Substitutions in a nanobody against ferrous iron transport protein A

The target is ferrous iron transport protein A from the Bacteroidota/Chlorobiota group, possibly a single domain of it. Structures and binding changes alike come from a computational model, and none has been measured.

Target sequence: MPLHRTKKGQRIRIHSMPHGPLRAQFIRMGISEGDSATCFERLPGGTVVLQKNRQQIAIGRSLANEILIVIVDESKD

Starting nanobody, 125 residues: QVQLVESGGGSVQAGGSLRLSCAASGSTSSIYTVGWFRQAPGKEREGVAALLRSYGLTYYADSVKGRFTVSLDNAKNTVYLQMNSLKPEDTALYYCAASTEEHLISLEPEDYDYWGQGTQVTVSA

Structure prediction before any mutation:
């Protein structure tokens, strides 16, 4: 599903990113396909704030629609 | 306490080029992201390009990708928008905007804190 459709508090895994410079930009920030993160906040206008470790990144609506994620089920153990 | 001044607008024929400048002054050390926006008559303001200073990272609207390039001159606190292969639909008032959010990649106007007055770009058929 697109990252734009996540809700506050959902844990997600990055499934795919757009190819090209944008993907490389995210890798430089420590965010790549297969990584897990949490939707920390949703802002007006559709911006999604991701939390990974101690770093937050705010991703605008258009870009959040180009990033595909899966919802990660809560771990049982 | 941050001022943004755009310049470089004007009239060109389709296929032409223009370079816009956005000079920042004031408390500029807290500015992490600069964006370019545009607004045509009767339309909403739309994001064109964004640059995240800390990584030198750029993001473009699909309508301008491959034609426009954003760049930064840190020494002059100036961001440029090189606009090539201009089309009549690029006609708009172009705004520079800035954000204090450390890690923002966005074309959403709501995410920006400071705004310039705008510079007009007109592209004739």
């Amino acid at each position: 599903m697109p990252l734009h459709r996540t809700k506050k508090g959902q844990r997600i895994r990055i499934h795919s990113m757009p190819h090209g410079p944008l993907r490389a930009q995210f890798i430089r920030m420590g965010i790549s396909e297969g990584d897990s993160a949490t939707c920390f906040e949703r802002l007006p206008g559709g911006t999604v704030v991701l939390q990974k470790n101690r770093q937050q990144i705010a991703i605008g609506r258009s870009l959040a629609n180009e990033i595909l994620i899966v919802i990660v089920d809560e771990s049982k153990d | 306490q941050v001022q943004l001044v755009e310049s470089g607008g004007g009239s060109v024929q389709a296929g032409g080029s223009l370079r816009l400048s956005c000079a920042a002054s004031g408390s500029t050390s807290s500015i992490y992201t600069v964006g370019w926006f545009r607004q045509a008559p009767g339309k909403e303001r739309e994001g064109v390009a964004a640059l995240l200073r800390s990584y030198g990272l750029t993001y473009y609207a699909d309508s301008v990708k491959g034609r426009f390039t954003v760049s930064l001159d840190n020494a002059k606190n100036t961001v440029y928008l090189q606009m090539n292969s201009l089309k009549p639909e690029d006609t708009a008032l172009y705004y520079c905007a800035a954000s204090t959010e450390e890690h923002l990649i966005s074309l959403e106007p709501e995410d920006y804190d400071y705004w310039g007055q705008g510079t007009q770009v007109t592209v004739s058929a």

Numbering runs sequentially along each chain and follows no antibody scheme. The starting design sits on the target through two loops. In CDR2, Y55, L57 and Y59 lie against the target's helical residues M29, Q25, L22 and L63, and Y59 also hydrogen-bonds to target E66. In CDR3, residues 103 to 105 run along the target strand carrying I57 and A58, while E108 rests on target R61 and D111 hydrogen-bonds to target T47. Framework residue D62 lies near the like charge of target E66. Each candidate is made from the incumbent, the best design so far, and compared with it.

1. I105L and E110L are made together in CDR3. I105 rests on target F26 and L63 and forms backbone hydrogen bonds with target A58 and G60, while E110 only grazes target P44 and G45. For binding to the target, the pair is predicted to be detrimental. The model cannot place the candidate with confidence. Leucine branches differently from isoleucine and may fit less well, but either substitution could be responsible.

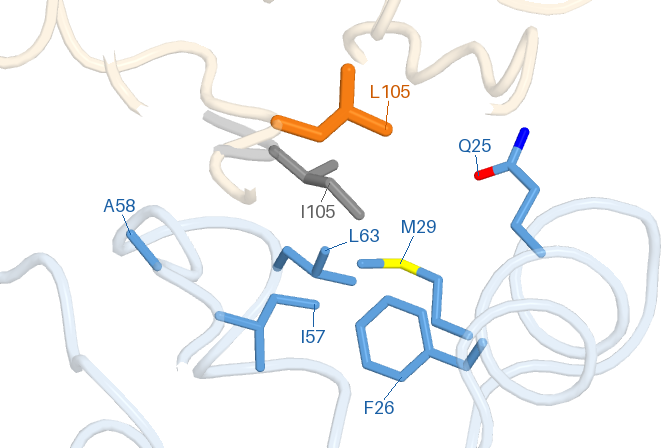
I105L laid onto the incumbent's pose near target F26, A58 and L63, with the old side chain gray, the new one orange and target residues blue. Throughout, dashed lines are the polar contacts of just the one model drawn; the discussion ignores those that don't recur across predictions.

2. L104Y puts a phenol ring on a CDR3 residue that lies against target A58. With this substitution, predicted affinity falls. No reliable pose emerges, perhaps because the long, rigid ring cannot settle against the strand as leucine does.

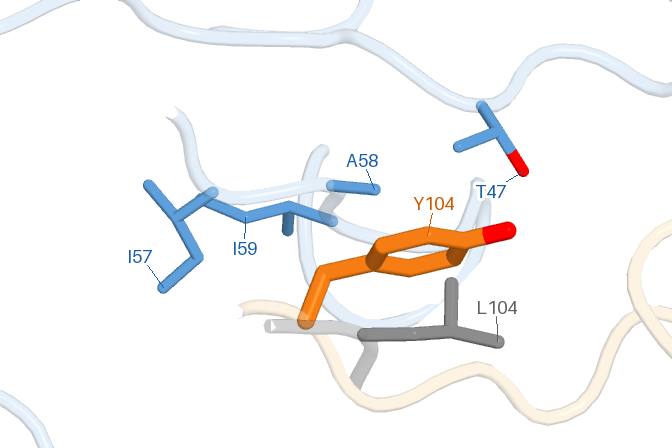
L104Y laid onto the incumbent's pose, with target T47, I57, A58 and I59.

3. H103F replaces a CDR3 histidine that touches target M29 and I57 and pairs its backbone with target A58. For this candidate, the modelled interface binds better. F103 keeps the I57 contact and the backbone bond, though not the M29 contact, and the backbone of binder G56 gains a hydrogen bond to target Q25. A nonpolar side chain probably suits this greasy spot better than a polar imidazole. H103F is carried forward.

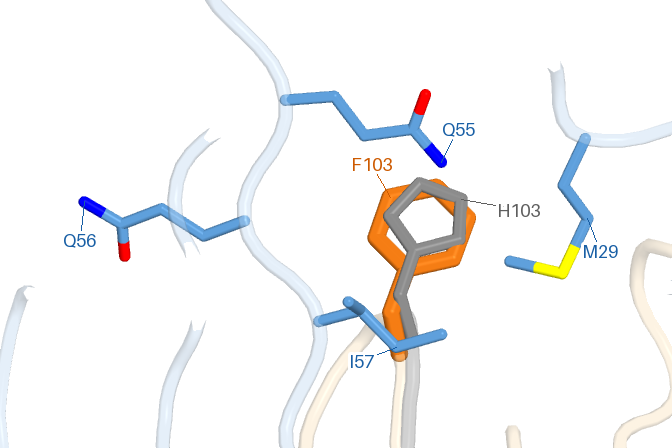
H103F beside target M29, Q56 and I57.

4. L57G removes a CDR2 side chain that now lies across target L22, Q25 and F26. Against the incumbent, the candidate is predicted to bind far more weakly. Its placement becomes uncertain. Glycine would leave that largely hydrophobic helix surface uncovered and may also loosen the loop.

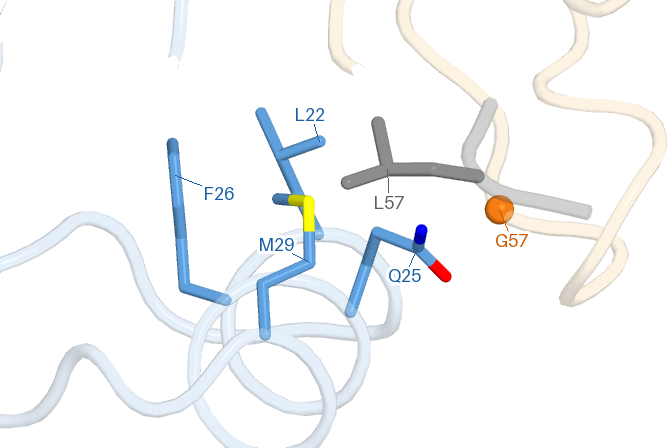
L57G with target L22, Q25, F26 and M29.

5. Y55L and F103Y alter both loops. Y55 leans on target M29 and hydrogen-bonds through its backbone to target R28, while F103 contacts target I57 and pairs with the A58 backbone. The combination is computed to be highly detrimental to binding. The model finds no dependable arrangement. Losing the ring over M29 or adding a hydroxyl near I57 could each be costly, and the two cannot be separated.

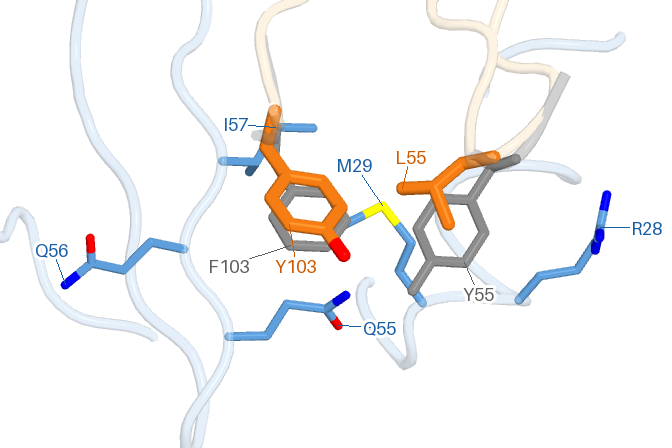
Y55L and F103Y with target R28, M29 and I57.

6. L57S puts a small polar residue in place of the leucine covering target L22, Q25 and F26. Modified this way, the binder's predicted affinity drops sharply, and it has no well-defined pose. Serine is less flexible than glycine yet also fares badly, which points to the missing hydrophobic bulk as the shared cause.

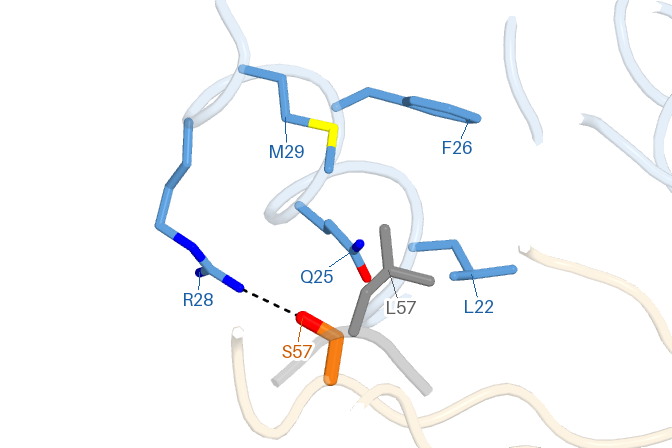
L57S with target L22, Q25, F26 and M29.

7. D111N turns a CDR3 carboxylate into an amide, at a residue that touches and hydrogen-bonds to target T47. The interface is predicted to bind far worse. No trustworthy pose remains. Since asparagine is nearly the same size, the charge or the pair of acceptor oxygens probably matters.

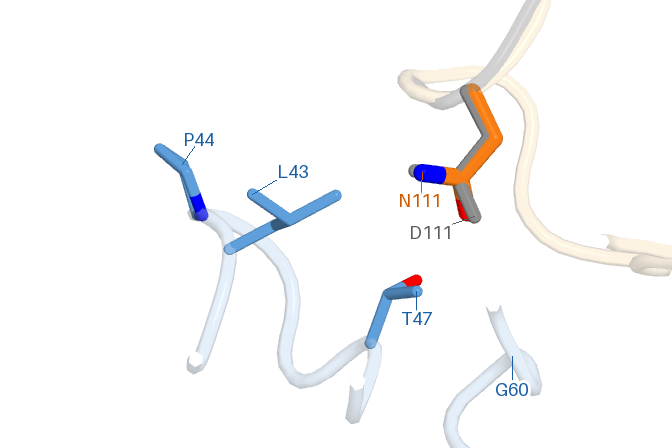
D111N laid onto the incumbent's pose, with target L43, P44, T47 and G60.

8. G56F adds a ring to a CDR2 residue whose backbone hydrogen-bonds to target Q25. Candidate and incumbent are predicted to bind about equally. The backbone bond survives, binder L57 gains contact with target M29, and binder T58 hydrogen-bonds to target Q25. The ring itself finds no partner, which may explain the lack of benefit. G56 stays.

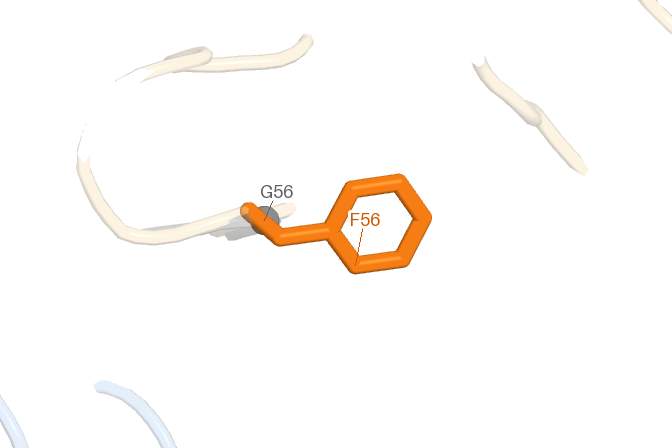
G56F, with no target residue close enough to be drawn.

9. D111E lengthens the acid that hydrogen-bonds to target T47 by one methylene. For binding, the model rates this as strongly detrimental. It cannot settle on a pose. Charge alone is evidently not enough, and together with D111N this suggests that the carboxylate must sit at aspartate's reach.

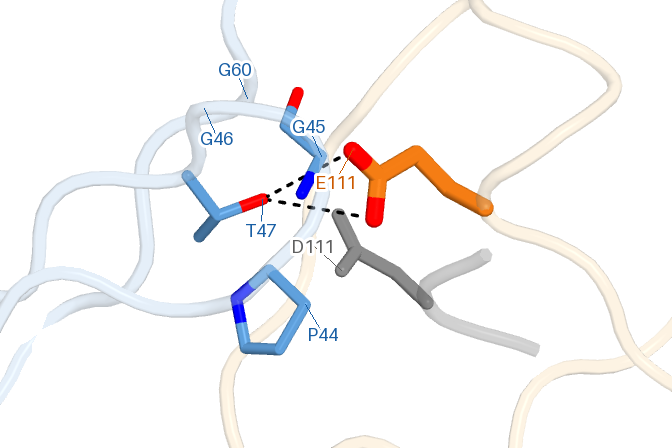
D111E with target P44, G45, T47 and G60.

10. L52F enlarges a CDR2 residue touching target M29, and L104K puts a charge on the residue against target A58. Through these substitutions, expected affinity falls steeply. The candidate lacks a credible placement. Lysine seems ill suited to a nonpolar contact, though crowding by F52 could also contribute.

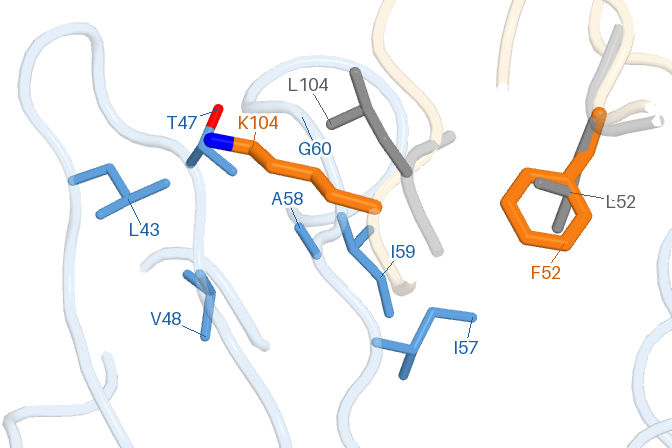
L52F and L104K laid onto the incumbent's pose, with target T47, I57, A58 and I59.

11. F103M exchanges the ring on target I57 for a flexible thioether chain, at a residue whose backbone pairs with target A58. The resulting interface is predicted to bind better. M103 keeps both interactions, while binder L52 loses its contact with target M29. The contacts do not explain the gain, although methionine may stay nonpolar while adapting more readily to the surface. F103M is carried forward.

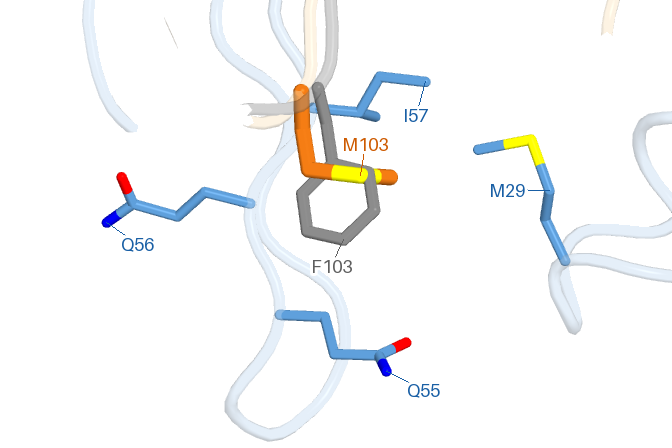
F103M beside target M29, Q56 and I57.

12. L104A trims the side chain on target A58 to a methyl group. Set beside the incumbent, this candidate binds much more weakly in the model. Its position on the target is unresolved. Alanine is probably too short to cover A58, so being nonpolar does not suffice.

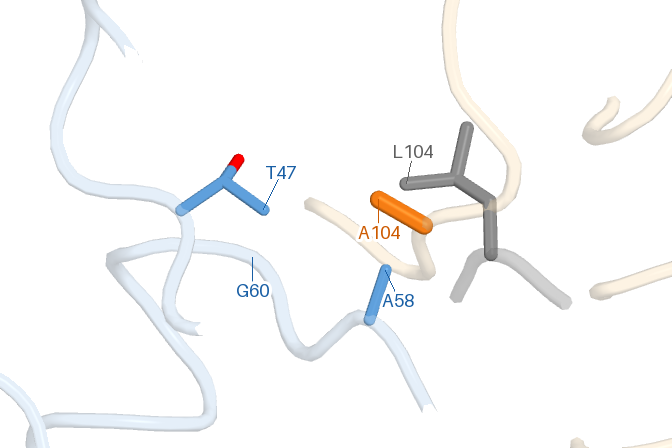
L104A with target T47, A58 and G60.

13. D111Y replaces the aspartate bonded to target T47 with a large aromatic residue. The predicted effect on binding is severely detrimental. No convincing pose is found. Tyrosine has neither the charge nor the short reach, consistent with the asparagine and glutamate results.

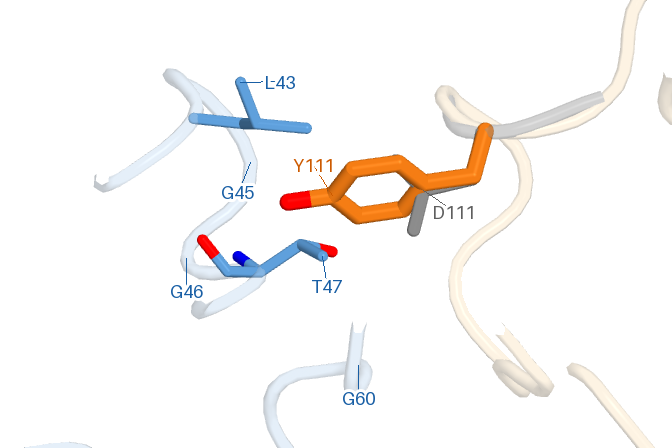
D111Y laid onto the incumbent's pose, with target L43, G45 and T47.

14. E101R and E102R reverse two CDR3 charges, neither of which has a steady target contact. With both in place, predicted affinity rises. R101 lightly brushes target L43, V49, Q56 and A58, and R102 still has no steady partner. Binder Y59 stops packing against target E66 but keeps its hydrogen bond. These slight contacts hardly explain the gain, which could reflect the loop's altered charge or shape, and neither arginine can be credited alone. Both are carried forward.

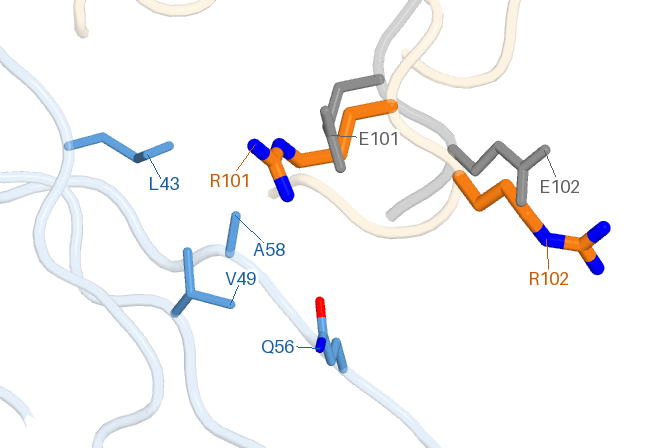
E101R and E102R with target L43, V49, Q56 and A58.

15. R101S shortens the arginine that skims target L43, V49, Q56 and A58, and L104G removes the side chain on target A58. This interface is expected to bind far worse. The model gives no firm pose. Given L104A, losing the leucine could account for this, so the candidate says little about position 101.

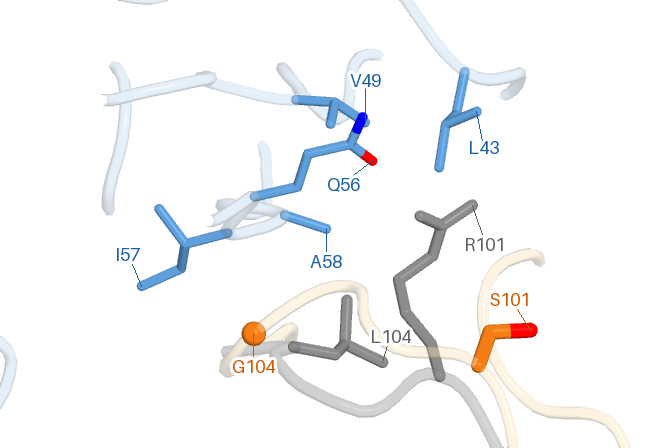
R101S and L104G laid onto the incumbent's pose, with target L43, V49, Q56 and A58.

16. L104F swaps the leucine on target A58 for a nonpolar ring. Compared with the incumbent, the candidate is predicted to bind far less tightly. F104 still touches A58, binder Y59 regains packing on target E66, and binder E108 hydrogen-bonds to target S62. However, binder I105 loses target F26, and binder D111 no longer packs against target T47. The ring appears to displace its neighbors, so the trouble with tyrosine here probably goes beyond its hydroxyl.

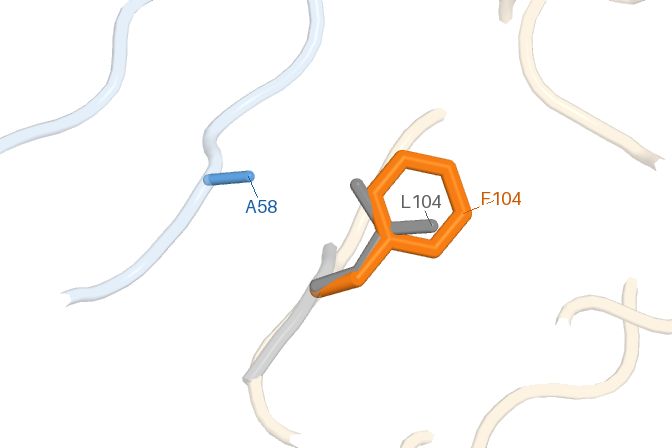
L104F against target A58.

17. Y59E and I105V change one residue in each loop. Y59 lies on target L22, S62 and L63 and hydrogen-bonds to E66 and the L63 backbone. I105 now contacts target F26, M29, I57 and L63, with backbone bonds to A58 and G60. For binding, the pair is predicted to be very detrimental. E59 loses both hydrogen bonds and only brushes target L22 and L63. V105 keeps its backbone bonds but packs against target L63 alone. Both lose hydrophobic coverage, and E59 may be repelled by target E66, but their shares of the loss are unknown.

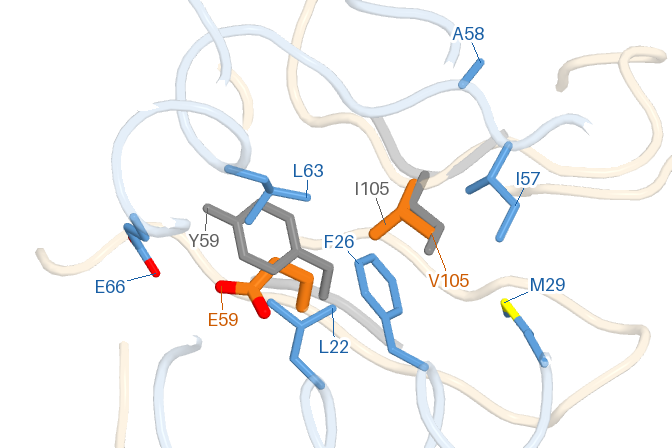
Y59E and I105V with target L22, F26, M29, I57, L63 and E66.

18. I105Y enlarges the residue nestled among target F26, M29, I57 and L63, and E110I replaces the glutamate at the edge of target P44 and G45. With these substitutions, computed affinity falls a long way. The binder cannot be reliably positioned. Tyrosine may overfill the site, although the loss of E110, shared with the first candidate, is another possible cause.

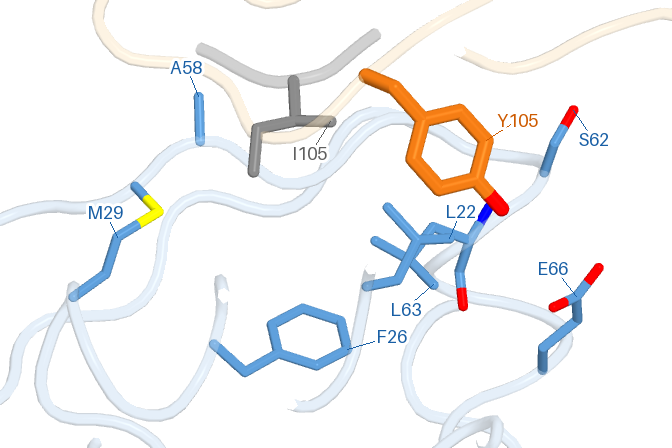
I105Y with target L22, F26, M29 and L63.

The best design overall is candidate 14, which differs from the start by E101R, E102R and H103M. It is predicted to bind far better than the starting design, with moderate confidence in the modelled interface.

Final sequence: QVQLVESGGGSVQAGGSLRLSCAASGSTSSIYTVGWFRQAPGKEREGVAALLRSYGLTYYADSVKGRFTVSLDNAKNTVYLQMNSLKPEDTALYYCAASTRRMLISLEPEDYDYWGQGTQVTVSA

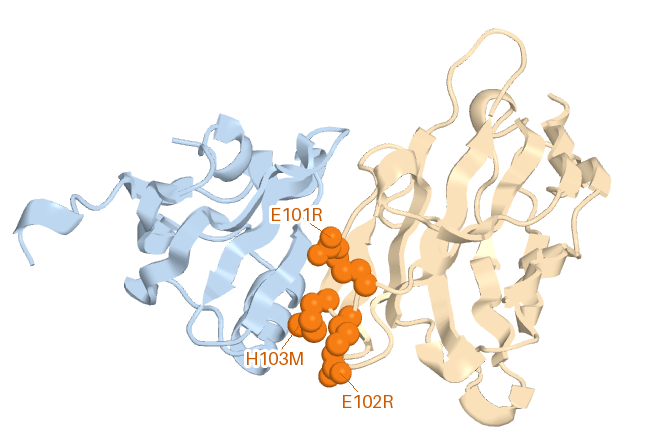
The final complex, with the target pale blue, the binder pale orange and the side chains that differ from the start as orange spheres.

The predictions favor a binder that pairs its CDR3 backbone with target A58 and G60 and covers the nearby hydrophobic surface with closely fitted side chains. Position 103, on target M29 and I57, does best with methionine, followed by phenylalanine and then histidine. Position 104 favors leucine, with both alanine and aromatic rings faring worse. Isoleucine at 105 reaches target F26, M29, I57 and L63, though its replacements were only tried alongside other substitutions. Position 111 favors aspartate against target T47, and even asparagine or glutamate is costly. The arginine pair at 101 and 102 is preferred to the glutamates, for reasons that remain unclear.

In CDR2, the predictions favor leucine at 57 over target L22, Q25, F26 and M29. They are also consistent with keeping Y55 on target R28 and M29, and Y59 on target L22, L63 and E66, though neither was changed alone. A ring at 56 is tolerated but brings no gain. The changes to avoid are shrinking L57, resizing L104, and altering the charge or reach of D111.